# An antibody Fv on the helices of ribosomal protein bS20

The starting design is an antibody Fv that lies across a helical face of bS20, a protein of the bacterial small ribosomal subunit.

Target sequence: MPHHKSCIKRVRTSKEQHDRNRAFRSQYRSSIRELRTETNKEEAARKYNHVVSIIDQATSRGLIHKNNAARNKSRLALFVNKLP

Starting design: VH: EVQLLESGGGLVQPGGSLRLSCAASGFSISDFLMSWVRQAPGKGLEWVSSIILELNMIYYADSVKGRFTISRDNSKNTLYLQMNSLRAEDTAVYYCARTSLSDTGSPADGSVWGQGTTVTVSS VL: QAVLTQPASLSASPGASASLTCTLRSGFNVGYFSIYWYQQKPGSPPQYLLRYLTDSVKQQGSGVPSRFSGSKDASANAGILLISGLQSEDEADYYCMILQVIAWVFGGGTKLTVL

Predicted starting complex, target first:
Amino acid sequence: MPHHKSCIKRVRTSKEQHDRNRAFRSQYRSSIRELRTETNKEEAARKYNHVVSIIDQATSRGLIHKNNAARNKSRLALFVNKLP
Amino acid sequence: EVQLLESGGGLVQPGGSLRLSCAASGFSISDFLMSWVRQAPGKGLEWVSSIILELNMIYYADSVKGRFTISRDNSKNTLYLQMNSLRAEDTAVYYCARTSLSDTGSPADGSVWGQGTTVTVSS
Amino acid sequence: QAVLTQPASLSASPGASASLTCTLRSGFNVGYFSIYWYQQKPGSPPQYLLRYLTDSVKQQGSGVPSRFSGSKDASANAGILLISGLQSEDEADYYCMILQVIAWVFGGGTKLTVL
Repeated sequence: MPHHKSCIKRVRTSKEQHDRNRAFRSQYRSSIRELRTETNKEEAARKYNHVVSIIDQATSRGLIHKNNAARNKSRLALFVNKLP
Repeated sequence: EVQLLESGGGLVQPGGSLRLSCAASGFSISDFLMSWVRQAPGKGLEWVSSIILELNMIYYADSVKGRFTISRDNSKNTLYLQMNSLRAEDTAVYYCARTSLSDTGSPADGSVWGQGTTVTVSS
Repeated sequence: QAVLTQPASLSASPGASASLTCTLRSGFNVGYFSIYWYQQKPGSPPQYLLRYLTDSVKQQGSGVPSRFSGSKDASANAGILLISGLQSEDEADYYCMILQVIAWVFGGGTKLTVL
């Protein structure tokens, strides 16, 4: 009984984690793409705030390295700053 | 030990100029978002200016644009605020502060403040 | 233009809890911002308490007791600083802040009285 429940729980938790990470990576890539195609500075600044939150969550999950996260946030901040 | 130490405050007449310095120790200012924040007597905190070195990215509050210039000297690990055309409303304690865009929970990425330097603009 | 609104004052008894709110202007989603919290006592510089993005992405300031914690109320579009087990030394001004790109946006501050 305990071995059966423990084994089933471990399998479900691994699959659930994998599925969440896949969905999250999709959201991550989509949010960056949406920001980079934005041409209005105020709307880009709003999207930037969303992208930063996603980058920080991705870093916390170990999906991207903190140095890459810092570089991405800095480069996206510059992108927003340069919009007319 | 991480420290920020402001200096250069004083009494100045309206229309005058003053340069504030913020000497940093225990970290490199080039690795952080560096900012000036001020507080008028009895008032709340007001952001003044921020700089990120590697991006040459500088922002100013509307109330100081065209009058104040933020800069730094990395060889001295020091942040500056050049204040020109000073007005009575610029009277405040000026704080130097840092924060990080890269944070993932590290204590080194936390917000750090100096003790402040007082600027009084009065005839 | 992001704006943070805090109540001007709040009172609570020693040993009780205080819930300090920091409301972000409509048109901005509080869920996207790390909310920074600062404590300031008279005659002293602000001191960093903590920041909160989510339960899994947050940071406690060095030496800040665990009775200080952050959260958010999504329905109110607000960040929340919870101070439990209030002590007399918790009487102070409390400011919230967000980064709008690299600009700091402060709330007006809340004076907490412990009595």

Numbering runs sequentially along each chain, and binder residues are marked heavy or light. Every structure here is modeled, and every outcome is a prediction drawn from the modeled interface, not a measurement.

In CDR-H2, heavy L55, M57 and Y59 cover target S74, A77, L78 and N81, while CDR-H3 reaches target K66 and K73. CDR-L1 rests on target N49 and H50, and CDR-L2 follows the target helix from S53 to S60. In CDR-L3, light V101 sits among target A45, Y48 and A77. Each step mutates the running best, initially this design, and is compared with it.

## The light-chain loops and their heavy-chain counterparts

Step 1, light Y32G, ranks far worse. The tyrosine lies against target N49 and H50, and with glycine the model cannot place the Fv reliably. Glycine removes the side chain and loosens the backbone, either of which could unsettle CDR-L1.

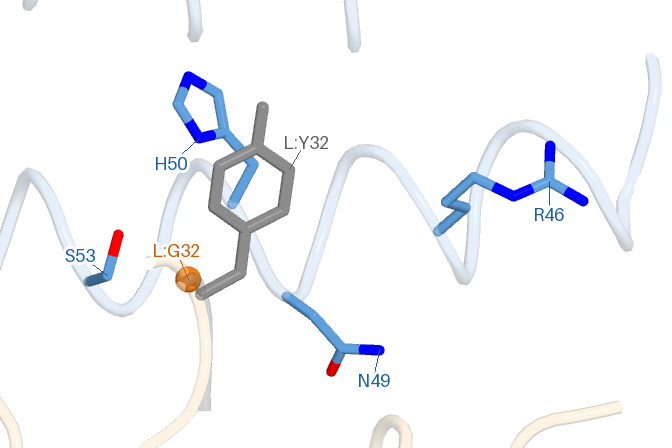
Light Y32G beside target R46, N49, H50 and S53, with the old side chain gray, the new one orange and target residues blue. Here and below, any dashes link polar atoms that lie close in one sampled model; the description keeps to bonds found in a majority of the models.

Step 2 combines heavy D103K with light V57F and leaves the ranking about level. The heavy-chain aspartate grazes target D56 and K73, whereas the lysine brushes target K66, N67 and A70. The light-chain phenylalanine keeps target D56 but trades Q57 for S60. The pose shifts, and the backbone hydrogen bonds from heavy L101 to target K73 and light S56 to target S60 disappear. Neither mutation is kept.

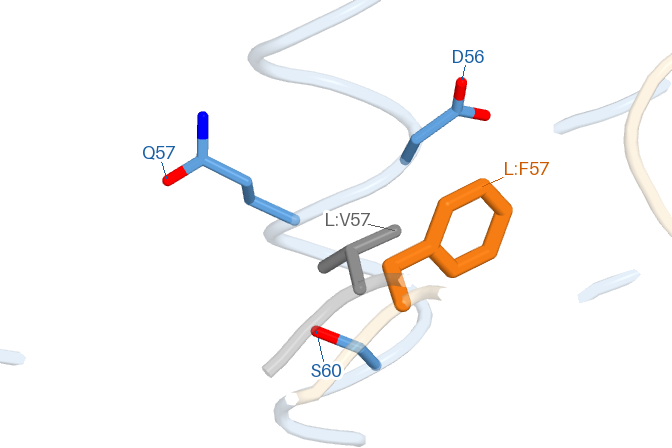
Light V57F with target D56, Q57 and S60.

With heavy Y59G/L101I, step 3 ranks worse. Beforehand, heavy Y59 both touches and hydrogen-bonds to target N81, and heavy L101 meets target K73 through packing and a backbone hydrogen bond. The variant has no dependable pose, and the effect of deleting the ring cannot be separated from that of reshaping the leucine.

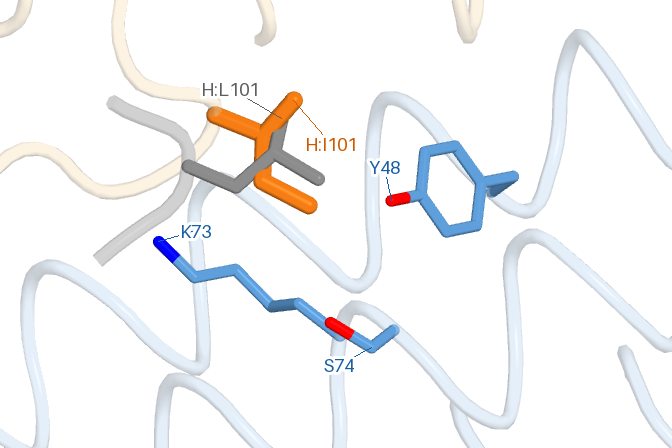
Heavy L101I with target Y48, K73 and S74.

Step 4 makes light Y32F/L53I, and the design ranks far worse. The original residues cover target N49, H50 and S53, but the variant's placement is too uncertain to read contacts from. One mutation removes a hydroxyl and the other moves a branch closer to the backbone, and either or both could be responsible. The start remains the running best.

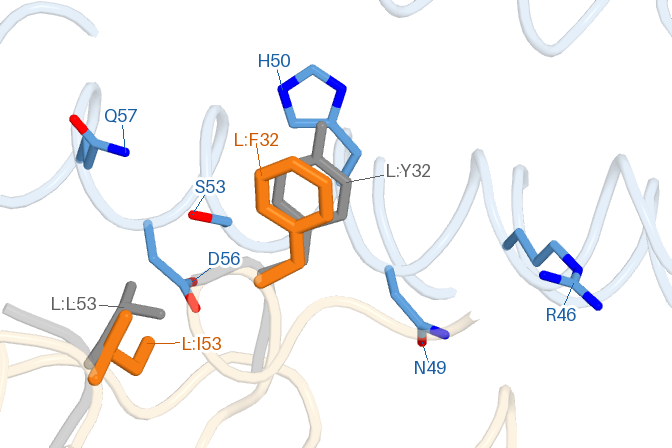
Light Y32F/L53I with target R46, N49, H50, S53, D56 and Q57.

## CDR-H2 and CDR-H3

Heavy L53V, in step 5, ranks better and becomes the running best. Neither leucine nor valine at this CDR-H2 position stays in touch with the target, so the contacts do not explain the gain. An indirect effect on the loop's shape is possible.

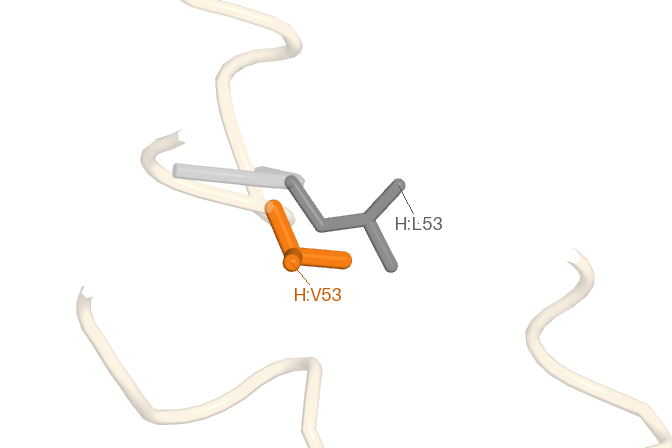
Heavy L53V, with no target residue near enough to draw.

Step 6 adds heavy L55V/D103V and ranks far better, so both mutations carry forward. Heavy L55 lies on target S74 and L78, and the shorter valine keeps only S74. Heavy D103 sits against target D56, bringing negative charges together, while valine holds that contact without the charge. Elsewhere, heavy L101 picks up target A70 and light F28 eases away from target R46. Relief of repulsion is a plausible contributor, although neither mutation is tested alone.

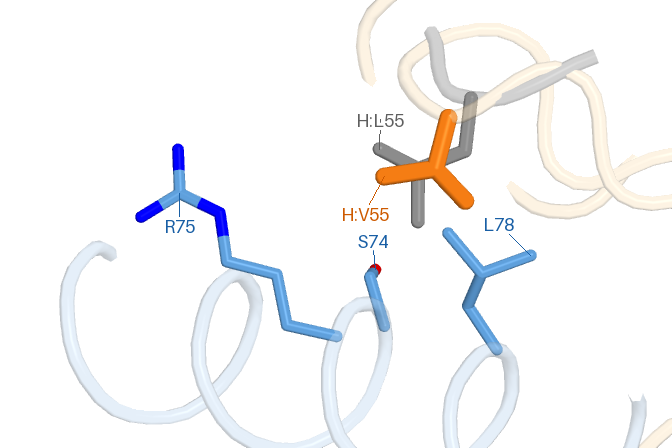
Heavy L55V with target S74, R75 and L78.

## Around target R46, and from K66 to N81

In step 7, light F28Y ranks about the same and is not retained. The CDR-L1 phenylalanine only skims target R46, whereas tyrosine rests against it. Aromatic rings often pair well with arginine, but the fuller contact brings no evident advantage here.

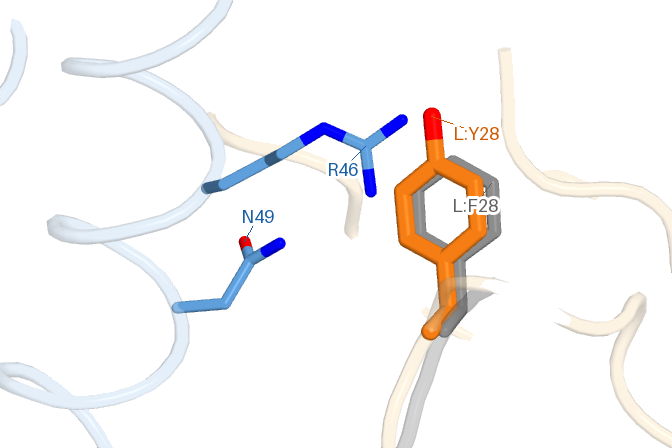
Light F28Y with target R46 and N49.

Step 8, heavy M57L/S102V, ranks better and gives a new running best. Leucine covers the same target residues as methionine, A77, L78 and N81, with a less flexible side chain. In CDR-H3, serine meets only target K66, while valine also reaches target A69 and A70. Alanines leave a low, nonpolar patch on a helix, which a compact hydrophobic residue can cover. That fit may explain the gain, though the credit belongs to the pair.

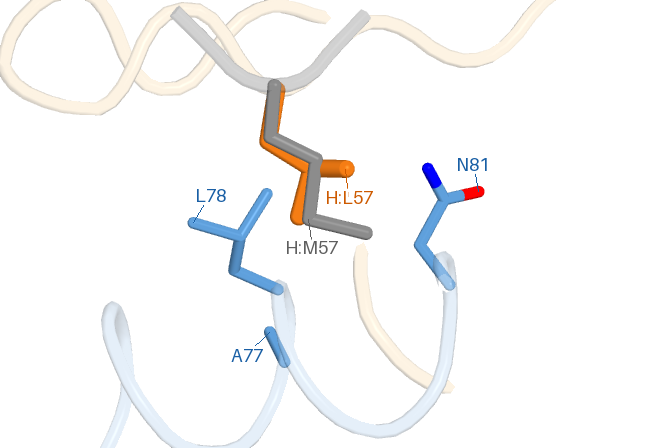
Heavy M57L with target A77, L78 and N81.

Heavy V53I/A108Y makes little difference to the ranking in step 9 and is set aside. Neither position, one in CDR-H2 and one in CDR-H3, has a lasting contact with the target before or after. The added bulk apparently stays outside the interface.

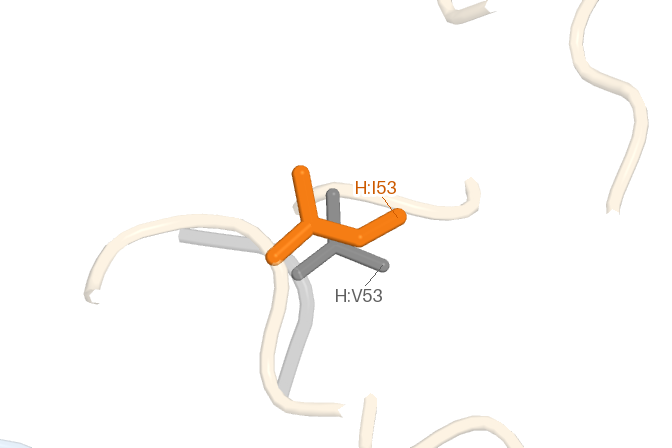
Heavy V53I, with no target residue within drawing range.

## The target helix from R46 to D56

Step 10 introduces light G27P/Y32I, which ranks on a par with the running best and is not adopted. Proline gives up the backbone hydrogen bond between light G27 and target R46. Isoleucine takes over the tyrosine's packing against target N49 and H50, and light V101 gains a backbone hydrogen bond to target N49. In this setting, then, light position 32 can do without a ring or hydroxyl. That casts some suspicion on light L53I in step 4, although the backgrounds differ.

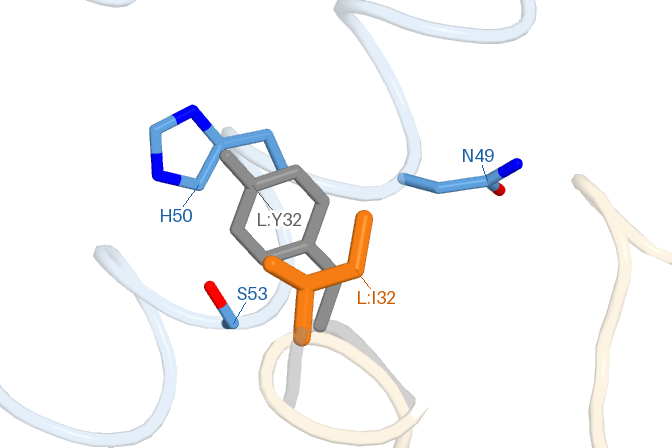
Light Y32I with target N49, H50 and S53.

The ranking holds about steady in step 11, heavy V103S with light W104L, and the running best stands. Serine still lies against target D56, although light V57 loses its own contact with that residue. Light position 104, in CDR-L3, has no stable target contact in either form. Since a small polar residue serves at heavy position 103, avoiding negative charge there may matter more than being hydrophobic.

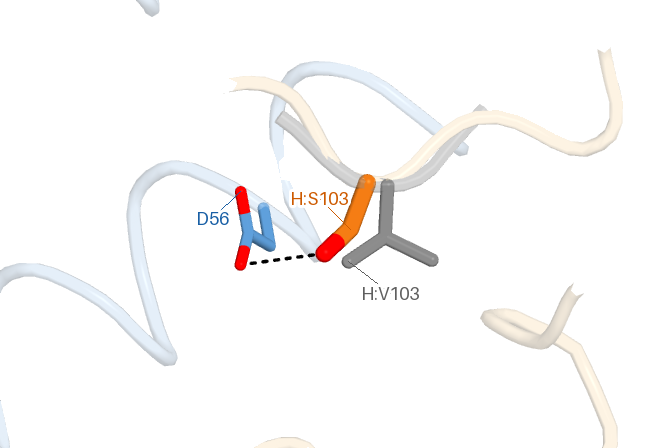
Heavy V103S with target D56.

Light G27M, step 12, also ranks about the same and is left behind. The backbone hydrogen bond to target R46 gives way to a glancing contact. Together with step 10, this suggests that the bond contributes little.

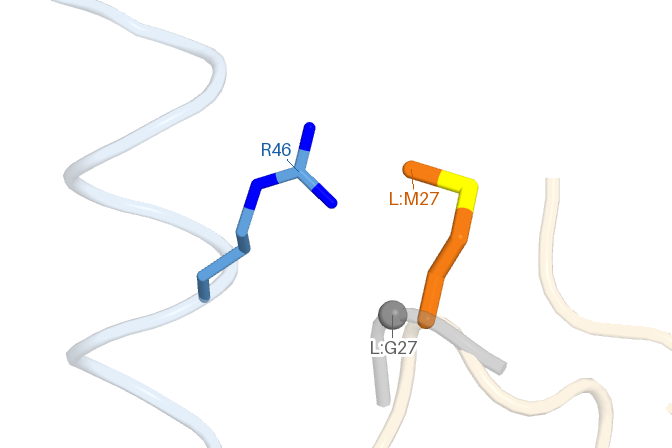
Light G27M with target R46.

## The heavy chain along target A70 to N81

In step 13, heavy L101T ranks worse. Leucine lies on target A70 and makes a backbone hydrogen bond to target K73, whereas threonine scarcely reaches that lysine. The losses spread: heavy I52 leaves target S74, and heavy V102 leaves target A69 and A70. The larger, nonpolar leucine probably helps seat both heavy-chain loops on the helix.

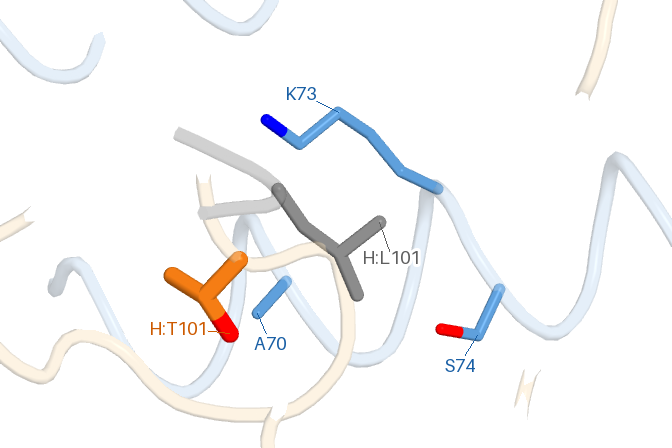
Heavy L101T with target A70, K73 and S74.

Step 14 brings heavy L57W/Y59T, and the result ranks far worse. Tryptophan keeps target A77 and N81 and adds a hydrogen bond to the latter, but loses target L78. Threonine fails to maintain the tyrosine's contact with target N81. Heavy L101 also parts from target A70, and light V101 from target A45. The new hydrogen bond seems a poor exchange for this packing, whichever mutation causes the wider disruption.

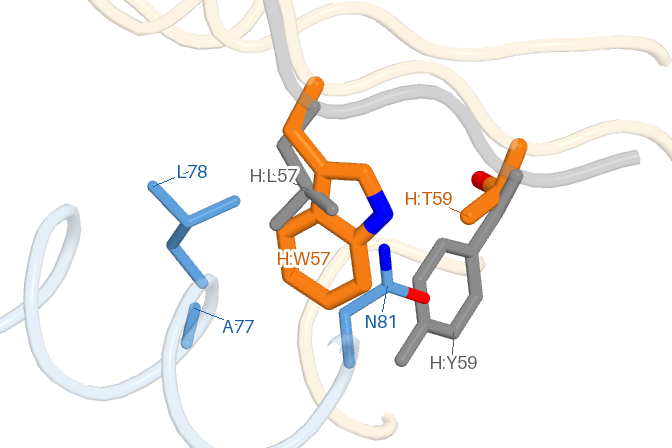
Heavy L57W/Y59T with target A77, L78 and N81.

Pairing heavy L57Y with light G27I, step 15 ranks worse. The tyrosine still covers target A77, L78 and N81, but neighboring heavy Y59 loses its hold on that asparagine. The isoleucine replaces the backbone hydrogen bond to target R46 with a faint touch. Because light position 27 tolerates other substitutions, crowding in CDR-H2 is the likelier cause, though this step does not isolate it.

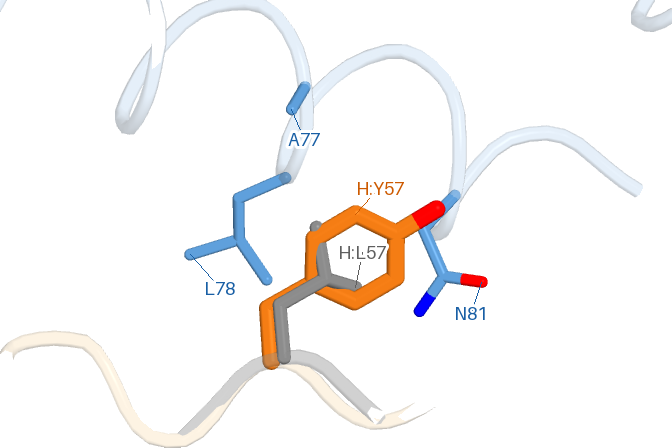
Heavy L57Y with target A77, L78 and N81.

Heavy I52N/V102H ranks worse in step 16. Asparagine turns the isoleucine's packing against target S74 into a hydrogen bond. Histidine only grazes target A70 and S74, where valine covers target K66, A69 and A70, and heavy V103 loses target D56. Polar groups must shed water to enter an interface, and these may return too little to offset that cost. Their separate shares are unknown.

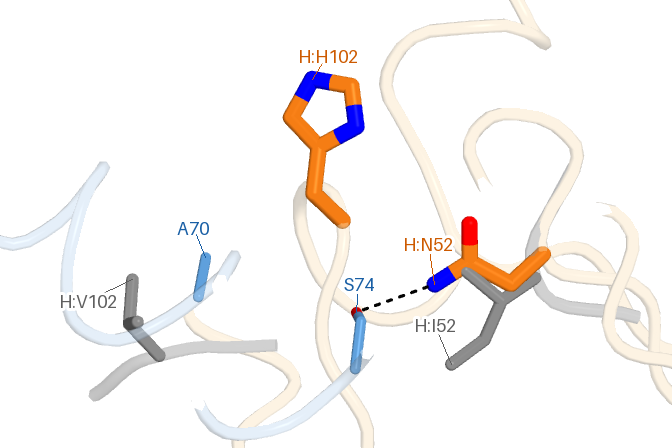
Heavy I52N/V102H with target A70 and S74, the old binder laid onto the new pose.

## The whole interface

The overall best is the design from step 8, which carries heavy L53V/L55V/M57L/S102V/D103V and an unchanged light chain. It ranks far better than the start, and its interface, which includes a salt bridge between heavy D109 and target K66, is predicted with confidence.

Final design: VH: EVQLLESGGGLVQPGGSLRLSCAASGFSISDFLMSWVRQAPGKGLEWVSSIIVEVNLIYYADSVKGRFTISRDNSKNTLYLQMNSLRAEDTAVYYCARTSLVVTGSPADGSVWGQGTTVTVSS VL: QAVLTQPASLSASPGASASLTCTLRSGFNVGYFSIYWYQQKPGSPPQYLLRYLTDSVKQQGSGVPSRFSGSKDASANAGILLISGLQSEDEADYYCMILQVIAWVFGGGTKLTVL

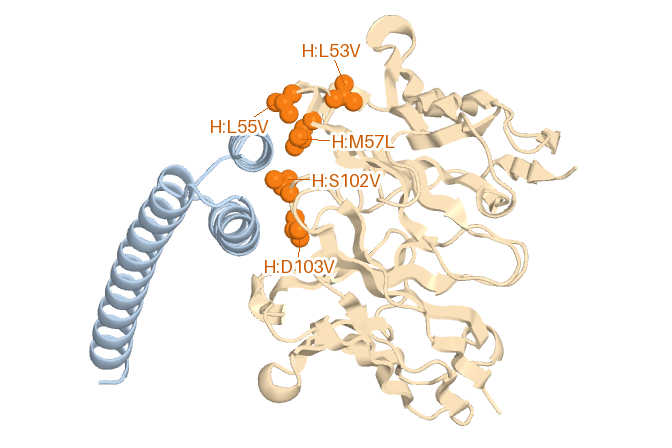
The final complex, with the target pale blue, the binder pale orange and side chains that differ from the start as orange spheres.

Along target K66 to N81, the predictions favor aliphatic side chains of modest size. Heavy L101, at target A70 and K73, has the most direct support. Paired mutations also point to heavy V102 over target A69 and A70, heavy I52 and V55 at target S74, and heavy L57 across target A77 and L78, leaving room for the ring of heavy Y59 at target N81. Away from the contact surface, heavy position 53 does better with valine than leucine.

On the rest of the face, the predictions favor a small uncharged residue at heavy position 103 opposite target D56, and a substantial side chain, tyrosine or possibly isoleucine, at light position 32 against target N49 and H50. Leucine remains the safer choice at light position 53, while contacts with target R46 appear to matter little. The changes to avoid are those that strip a contacting ring down to glycine, set an acid beside target D56, put a bulky aromatic at heavy position 57, or exchange the heavy chain's nonpolar packing around target A70 and S74 for polar groups.